Side-chain changes in a minibinder designed against neocarzinostatin

The target is neocarzinostatin, with this sequence: MVPISIIRNRVAKVAVGSAAVLGLAVGFQTPAVAAAPTATVTPSSGLSDGTVVKVAGAGLQAGTAYDVGQCAWVDTGVLACNPADFSSVTADANGSASTSLTVRRSFEGFLFDGTRWGTVDCTTAACQVGLSDAAGNGPEGVAISFN

The starting design is an 86-residue minibinder: QNPSALFLLMIFMYEGYKILDEMEALYKNGEVTEENKKKIISELIQLDDMYDEWTANTKFTEEQIEFMLKMLDDLEDLFLEVFINQ

Modelled complex:
Amino acid sequence: MVPISIIRNRVAKVAVGSAAVLGLAVGFQTPAVAAAPTATVTPSSGLSDGTVVKVAGAGLQAGTAYDVGQCAWVDTGVLACNPADFSSVTADANGSASTSLTVRRSFEGFLFDGTRWGTVDCTTAACQVGLSDAAGNGPEGVAISFN
Amino acid sequence: QNPSALFLLMIFMYEGYKILDEMEALYKNGEVTEENKKKIISELIQLDDMYDEWTANTKFTEEQIEFMLKMLDDLEDLFLEVFINQ
């Protein structure tokens, strides 16, 4: 049996992004004079598997892209999210964003480092929907509940 | 508007694990056939193309790249074990 040659040489897949810099330093502790960013999810309760909800953000950073997804706290400080259903939206000049998201009563959860967590069951787990920028910043997630 | 590297990594790993789980199920169920081999090859090509496209268009960290490449390597190794060493 001939080895599968259609899987390409891994050497040729060397990273194409040069100049990637981890430049996020917590340097400024200025008091915030504006209200913290917020999110809303409509509806957020009585959900069925596959319901399409409206997700809106306010007080976001204008011009910043946000990923919108369903996640659950599966351990202290550990958030597992559903990569099968997500949305992406850019905050407008007023710091507002709105998009739709399909939510699932149950999903295969993944951590932000790419690790597979396993099945998340939102009838027993603390599921939420939220918006997050590339650095992981965003409003507090909105709890959701299913029938 | 494209998902961030964080979400793309989760999606990539999700798709990779689907293929991994499929190969394991085929092996367990005694369904290691030429038809199923061709199906898996097609899926592996699609995942490899996704890696090439996403890393060309999105800045991933070196750690994220290594994680995705490890998934591709692990899938290739399992493919050889399931379909070539039978």
């Amino acid at each position: 049996m001939v080895p599968i040659s259609i899987i390409r040489n891994r050497v040729a897949k060397v990273a194409v992004g040069s100049a990637a810099v981890l430049g996020l330093a917590v340097g400024f502790q200025t008091p915030a004079v504006a209200a913290a960013p917020t999110a809303t999810v409509t509806p957020s309760s009585g959900l069925s598997d596959g319901t399409v909800v409206k997700v809106a953000g306010a007080g976001l950073q204008a011009g910043t892209a946000y990923d919108v997804g369903q996640c659950a706290w599966v351990d202290t400080g550990v958030l597992a999210c559903n990569p099968a259903d997500f949305s992406s939206v850019t905050a407008d000049a007023n710091g507002s964003a709105s998009t739709s998201l399909t939510v699932r009563r149950s999903f295969e959860g993944f951590l932000f480092d790419g690790t597979r967590w396993g099945t998340v069951d939102c009838t027993t787990a603390a599921c939420q929907v939220g918006l997050s920028d590339a650095a992981g910043n965003g409003p507090e997630g909105v709890a959701i509940s299913f029938n | 508007q494209n998902p961030s590297a964080l979400f793309l990594l989760m999606i990539f790993m999700y798709e990779g694990y689907k293929i991994l789980d499929e190969m394991e199920a085929l092996y367990k169920n005694g369904e290691v056939t030429e038809e199923n081999k061709k199906k898996i090859i097609s899926e592996l090509i699609q995942l490899d193309d996704m890696y090439d496209e996403w890393t060309a268009n999105t800045k991933f960290t070196e750690e994220q790249i290594e994680f995705m490449l490890k998934m591709l390597d692990d899938l290739e190794d399992l493919f050889l074990e399931v379909f070539i060493n039978q």

The site has two parts. One is a patch of strands and loops where the target's Phe86, Phe110, Phe112 and Pro83 form a nonpolar surface, bordered by Asp67, Asp113 and Arg116. The binder covers it mainly with its opening loop and the first of its three helices. The other is the target's N-terminal segment, which mixes nonpolar residues with Arg8, Arg10 and Lys13 and meets helices 2 and 3.

All structures and binding outcomes here are predicted from computed models, not measured. Each design carries one new mutation and is compared with the parent, the best design up to that point.

Mutating the binder's tyrosine 14 to arginine is predicted to impair binding severely. In the parent, this helix 1 tyrosine lies against the target's Pro83, Ala84 and Phe110. Arginine keeps the latter two but loses Pro83, the binder shifts, and its Met10 and Met13 lose their contacts with the target's Leu111 and Phe110, respectively. A flexible, charged chain is probably a poor substitute for a flat ring on so nonpolar a surface. Tyr14 stays.

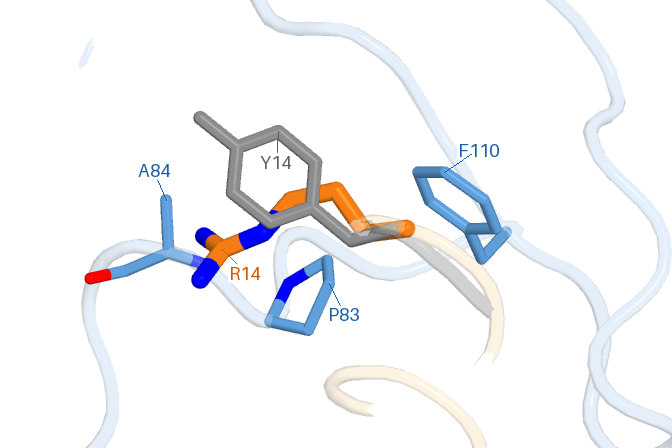
Tyrosine 14 (gray) to arginine (orange), with the target's Pro83, Ala84 and Phe110 in blue and the parent laid onto the new pose. Throughout, dashed lines are the polar contacts of just the one model drawn; the description keeps to bonds found in a majority of the models.

Changing threonine 55 to isoleucine is predicted to be neutral. Neither residue makes a lasting contact with the target from this spot in helix 2. The pose shifts, but the added nonpolar surface apparently has nothing to bury itself against, and the parent is kept.

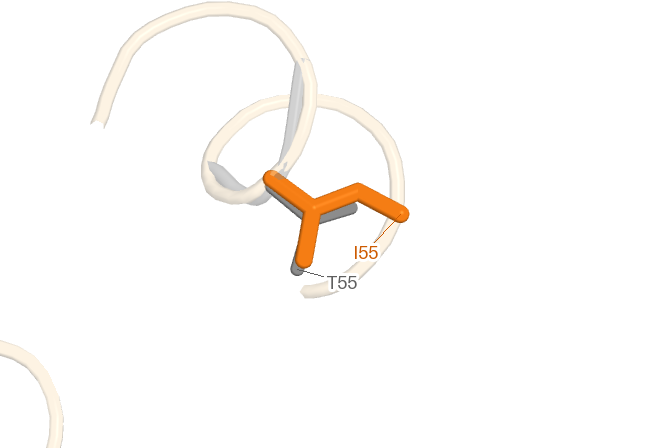
Threonine 55 to isoleucine, with the parent laid onto the new pose and no target residue near enough to draw.

With methionine 13 changed to threonine, the design ranks far worse. Both side chains touch the target's Phe110 and Gly114 from helix 1, so the partners at this position do not explain the drop. Nearby, however, the binder's Phe7 loses the target's Phe86, and its Met10 loses Leu111. Threonine is short, polar and less suited to a helix, so it may fill the space poorly and loosen its neighbors' packing. The methionine is retained.

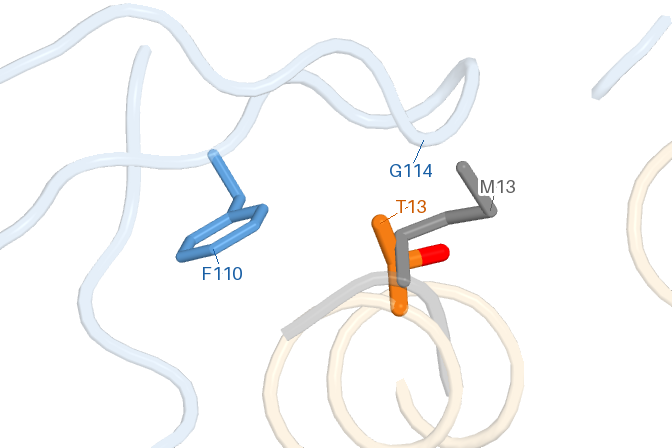
Methionine 13 to threonine, beside the target's Phe110 and Gly114.

Aspartate 48 to glutamate leaves the ranking about where it was. The helix 2 aspartate forms salt bridges with the target's Arg8 and Lys13, whereas the longer glutamate pairs with Arg10 and rests against Ile7 in a shifted pose. Other binder acids change partners too, with Asp52 moving from Lys13 to Arg10. One set of charge pairs seems about as good as another here, and the mutation is not carried forward.

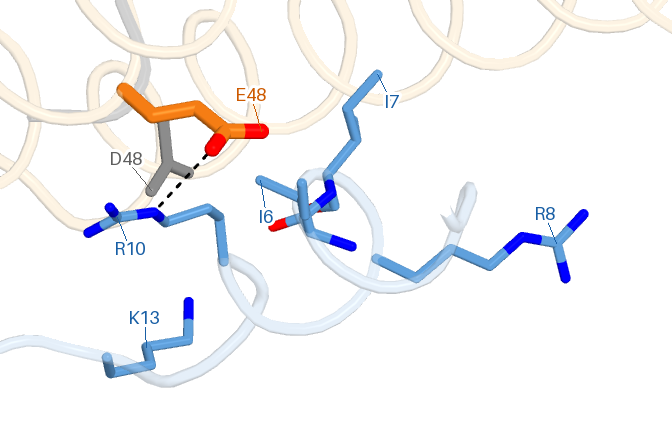
Aspartate 48 to glutamate, with the target's Ile6, Ile7, Arg8, Arg10 and Lys13.

The mutation of phenylalanine 79 to methionine is expected neither to help nor to hurt. Phenylalanine, in helix 3, has no consistent partner, while methionine reaches the target's Val2. The binder also moves, losing salt bridges from its Asp48 to the target's Lys13 and from its Asp73 to Arg10. The gain and losses may offset each other, or may all count for little. The parent stands.

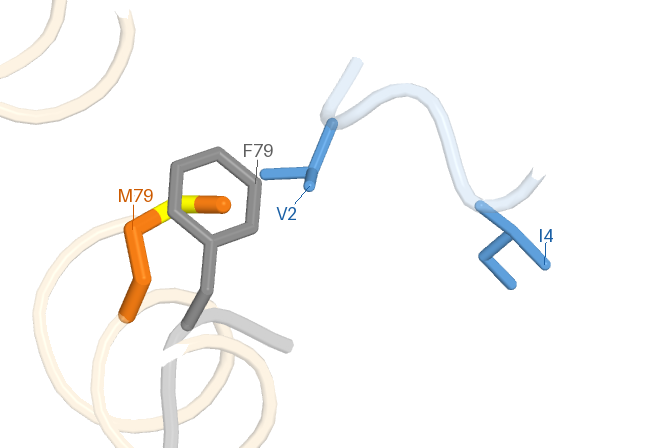
Phenylalanine 79 to methionine, near the target's Val2 and Ile4.

Shortening glutamine 1 to asparagine has essentially no predicted effect. Glutamine lies along the target's Ser88, Val89 and Thr90 and hydrogen-bonds to Thr90. Asparagine, in a shifted pose, only grazes Ala65, Ser88 and Thr90. Since that loss goes unpenalized, the tip of the chain probably contributes little. Gln1 remains.

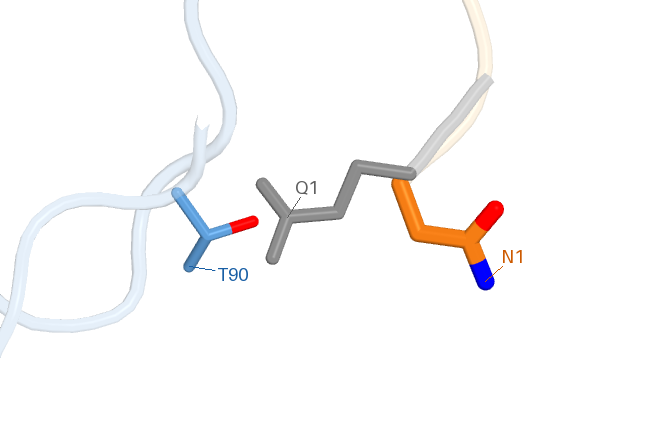
Glutamine 1 to asparagine, near the target's Thr90, with the parent laid onto the new pose.

A design that changes tryptophan 54 to tyrosine ranks level with the parent. Neither ring engages the target steadily from helix 2, which fits the outcome. Elsewhere, the target's Arg10 gains a contact with the binder's Leu69 and loses its salt bridge to Glu76. The mutation is set aside.

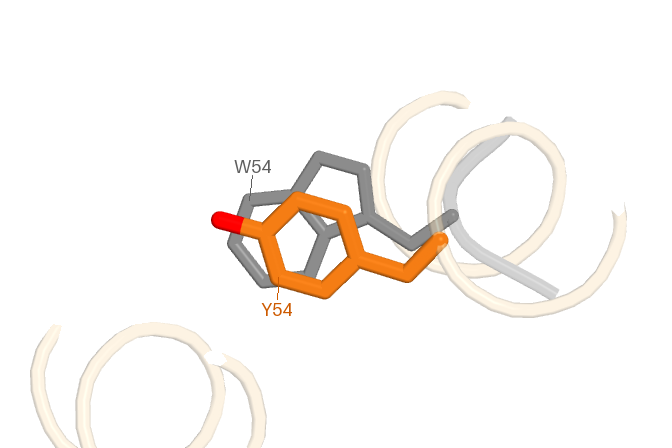
Tryptophan 54 to tyrosine, with no target residue close enough to show.

Mutating leucine 6 to lysine is predicted to improve binding. Leucine, early in helix 1, touches only the target's Phe112. Lysine preserves that contact and adds a salt bridge to Asp67 and a hydrogen bond to the backbone of Asp133. It likely suits this border of the nonpolar patch because its hydrocarbon stem can lie on the ring while its charged tip reaches oxygen atoms beyond. This design becomes the parent.

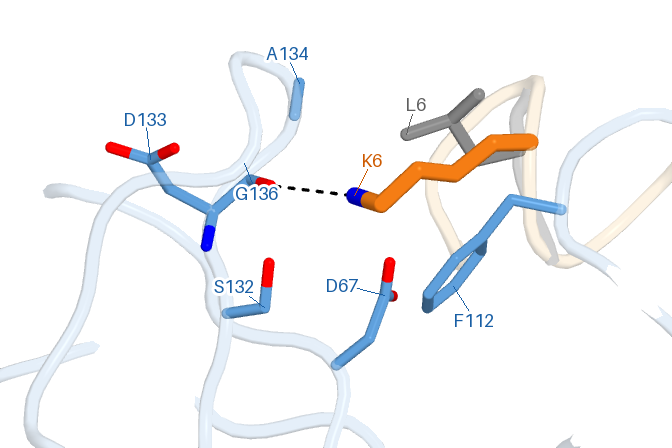
Leucine 6 to lysine, among target residues including Asp67, Phe112 and Asp133.

For phenylalanine 67 to lysine, the predicted effect is positive. The binder's phenylalanine, in helix 3, sits against the target's Gly114 and Thr115. Lysine lies along Asp113 and Gly114 and hydrogen-bonds to the Asp113 backbone and to Thr115. This target loop offers oxygen atoms to which a phenyl ring cannot donate a conventional hydrogen bond, a plausible reason for preferring an amino group. The parent now carries both Lys6 and Lys67.

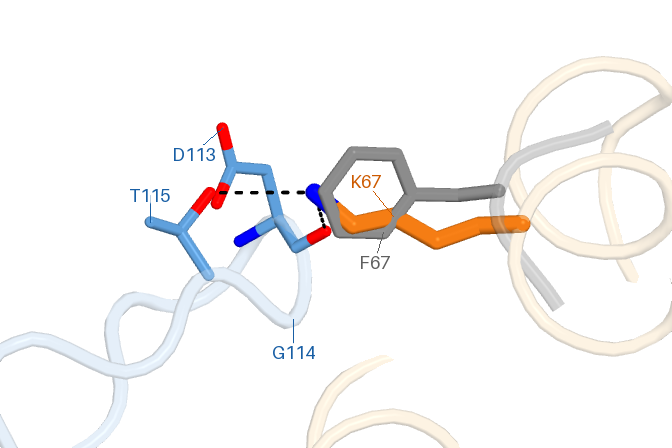
Phenylalanine 67 to lysine, beside the target's Asp113, Gly114 and Thr115.

Aspartate 52 to serine is predicted to be neutral. Although this helix 2 aspartate pairs with the target's Lys13 in the starting design, it has no stable partner in the current parent, and serine finds none either. Its charge appears dispensable, but removing it brings no gain, so the parent is unchanged.

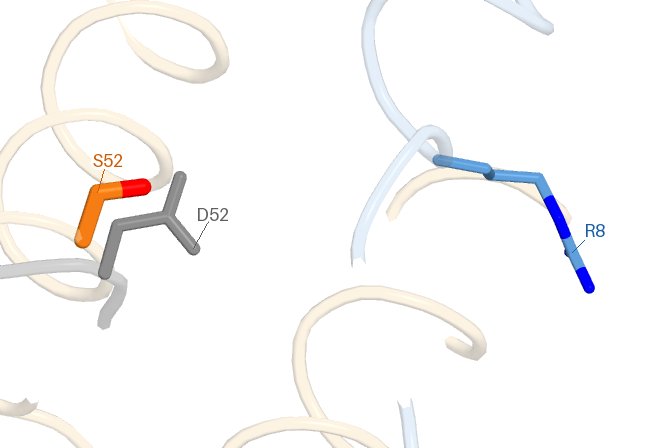
Aspartate 52 to serine, with the target's Arg8.

Changing proline 3 to isoleucine makes little difference to the ranking. From the binder's opening loop, either residue leans on the target's Phe86, and the binder's Gln1 loses its hydrogen bond to Thr90 in the mutant. Isoleucine seems merely to reproduce the nonpolar contact that proline makes, and it is not adopted.

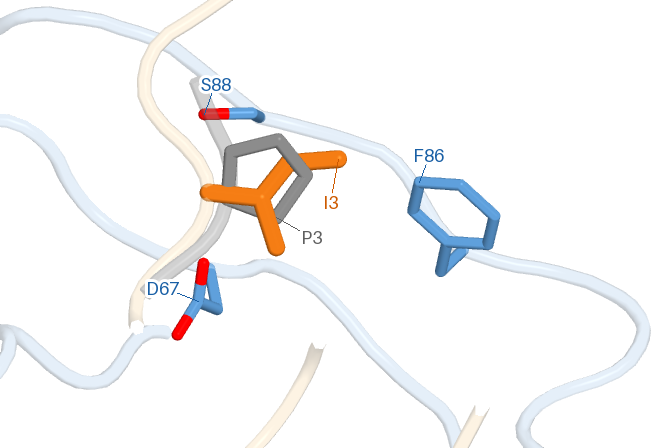
Proline 3 to isoleucine, with the target's Asp67, Phe86 and Ser88.

The mutation of aspartate 21 to tyrosine is expected to hurt. The helix 1 aspartate forms a salt bridge with the target's Arg116. Tyrosine rests against the same arginine and hydrogen-bonds to it, but carries no charge. New contacts elsewhere, including one between the binder's Met10 and the target's Pro83, do not rescue the design, which suggests that the charge pair is what matters here. Asp21 is kept.

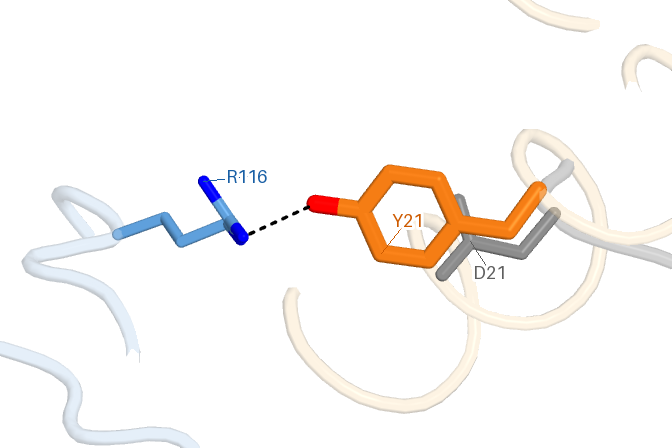
Aspartate 21 to tyrosine, next to the target's Arg116.

With leucine 80 changed to glutamate, the design ranks about the same as the parent. Leucine has no persistent target contact from helix 3, whereas glutamate touches Ile4. The binder's Glu76 gains a salt bridge to the target's Arg10, and its Met10 trades Leu111 for Pro83. Extra contacts with the N-terminal segment apparently add little, and the leucine stays.

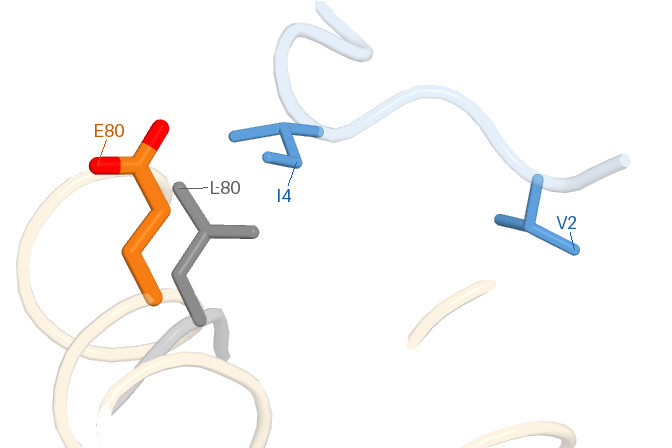
Leucine 80 to glutamate, near the target's Val2 and Ile4.

Serine 4 to tryptophan is predicted to be deleterious. In the opening loop, serine hydrogen-bonds to the target's Asp67 through both its backbone and its side chain. Tryptophan spreads over Ala65, Tyr66, Asp67 and Ala134 but makes neither bond. The pose shifts, and the binder's Gln1 and Pro3 come away from the target's Ser88 and Phe86, respectively. Broader contact probably cannot make up for the well-placed hydrogen bonds of a small residue. The parent keeps its serine.

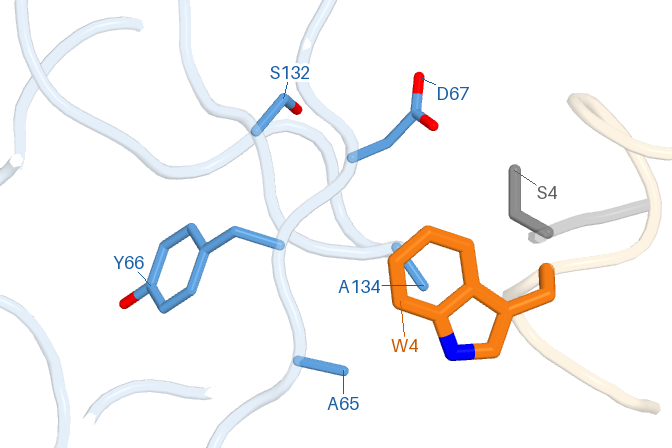
Serine 4 to tryptophan, with the target's Ala65, Tyr66, Asp67, Ser132 and Ala134.

The predicted effect of changing isoleucine 45 to leucine is negligible. This helix 2 position touches the target's Ile6 in the starting design, but has no dependable contact in either the current parent or the mutant. Exchanging two similar nonpolar side chains there presumably alters little, and the mutation is dropped.

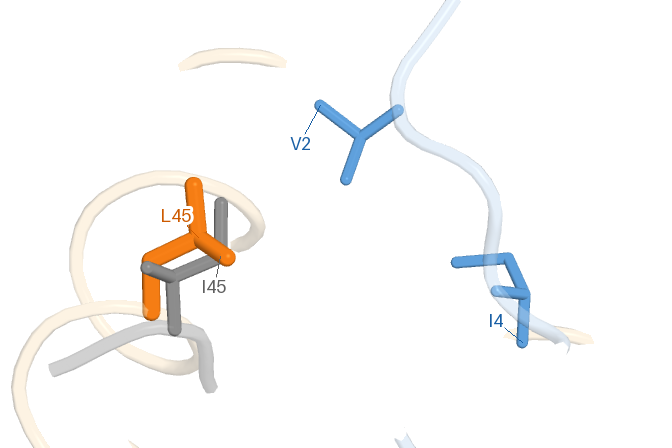
Isoleucine 45 to leucine, with the target's Val2 and Ile4.

Mutating proline 3 to phenylalanine is predicted to be beneficial. Where proline meets only the target's Phe86, phenylalanine extends along Ser87 and Ser88 as well. The binder's Met10 gains Pro83 and Phe86 and its Asn2 gains Ala65, while its Ile11 loses Pro83 and its Gln1 loses the bond to Thr90. Isoleucine at this position reaches only Phe86 and is neutral, so the advantage probably comes from the ring's reach and flat shape, more than from simply removing proline. Phe3 joins the two lysines in the parent.

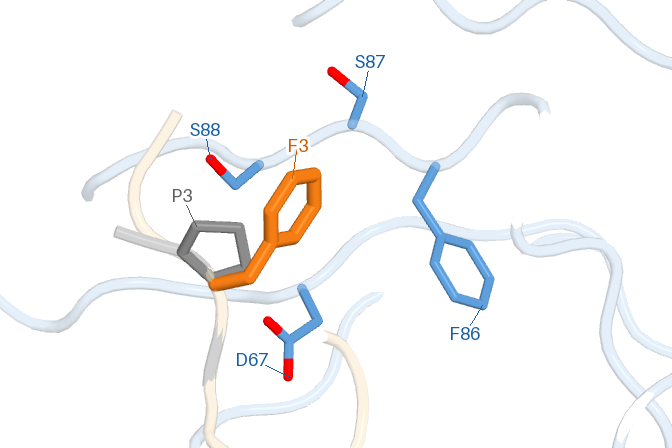
Proline 3 to phenylalanine, with the target's Asp67, Phe86, Ser87 and Ser88.

A design that changes threonine 61 to phenylalanine ranks alongside the parent. Threonine, in the loop between helices 2 and 3, has no regular partner, while phenylalanine meets the target's Ala20, Val21 and Leu22 in a shifted pose. The binder's Asp48 and Asp52 gain salt bridges to Lys13, but its Leu44 and Leu80 lose Ile7 and Ile4, respectively. This looks like another even exchange along the N-terminal segment, and it is not carried forward.

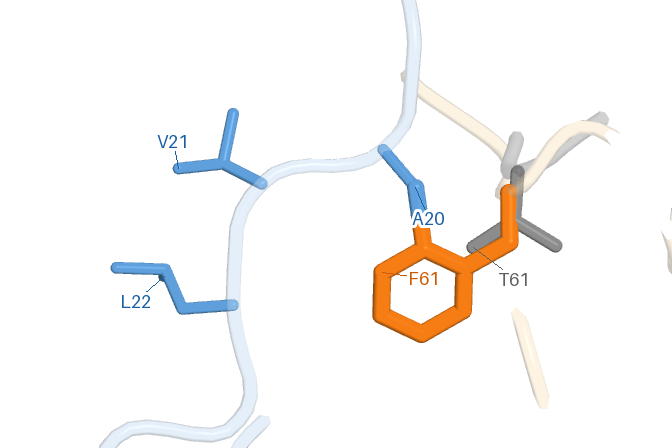
Threonine 61 to phenylalanine, beside the target's Ala20, Val21 and Leu22.

The best design overall combines proline 3 to phenylalanine, leucine 6 to lysine and phenylalanine 67 to lysine. It ranks far better than the starting design, and its interface is predicted with confidence.

Its sequence is: QNFSAKFLLMIFMYEGYKILDEMEALYKNGEVTEENKKKIISELIQLDDMYDEWTANTKFTEEQIEKMLKMLDDLEDLFLEVFINQ

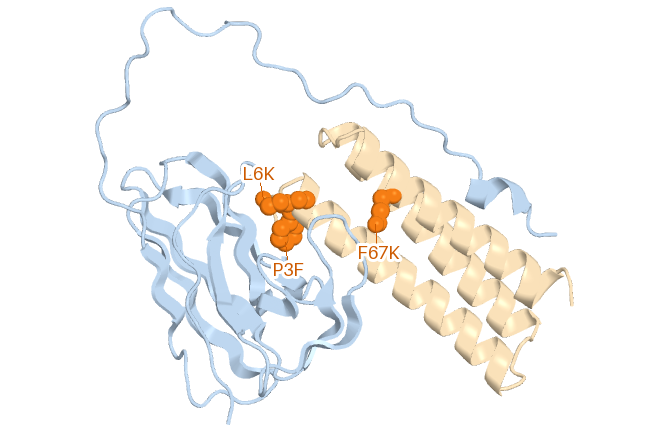
The whole final complex, with the target in pale blue, the binder in pale orange and the side chains that differ from the start as orange spheres.

The predictions favor a binder whose first helix lays large nonpolar and aromatic side chains across the target's Pro83, Phe86, Phe110 and Phe112. The binder's Phe7 and Met10 sit centrally, though neither is tested by mutation. Met13 and Tyr14 appear to carry much of the interface, since a short polar residue at 13 or a charged one at 14 brings a large predicted penalty.

Around that core, the favored side chains match specific target partners: an aromatic ring at binder position 3 for Phe86 through Ser88, a small hydrogen-bonding residue at 4 for Asp67, lysine at 6 for Asp67 and the Asp133 backbone, an acid at 21 for Arg116, and lysine at 67 for the loop around Thr115. The predictions argue against trading the polar interactions at 4 or 21 for aromatic bulk. They are largely indifferent to the mutations tried at the binder's first residue, away from the interface, or facing the target's N-terminal segment, where contacts rearrange readily without changing the rank.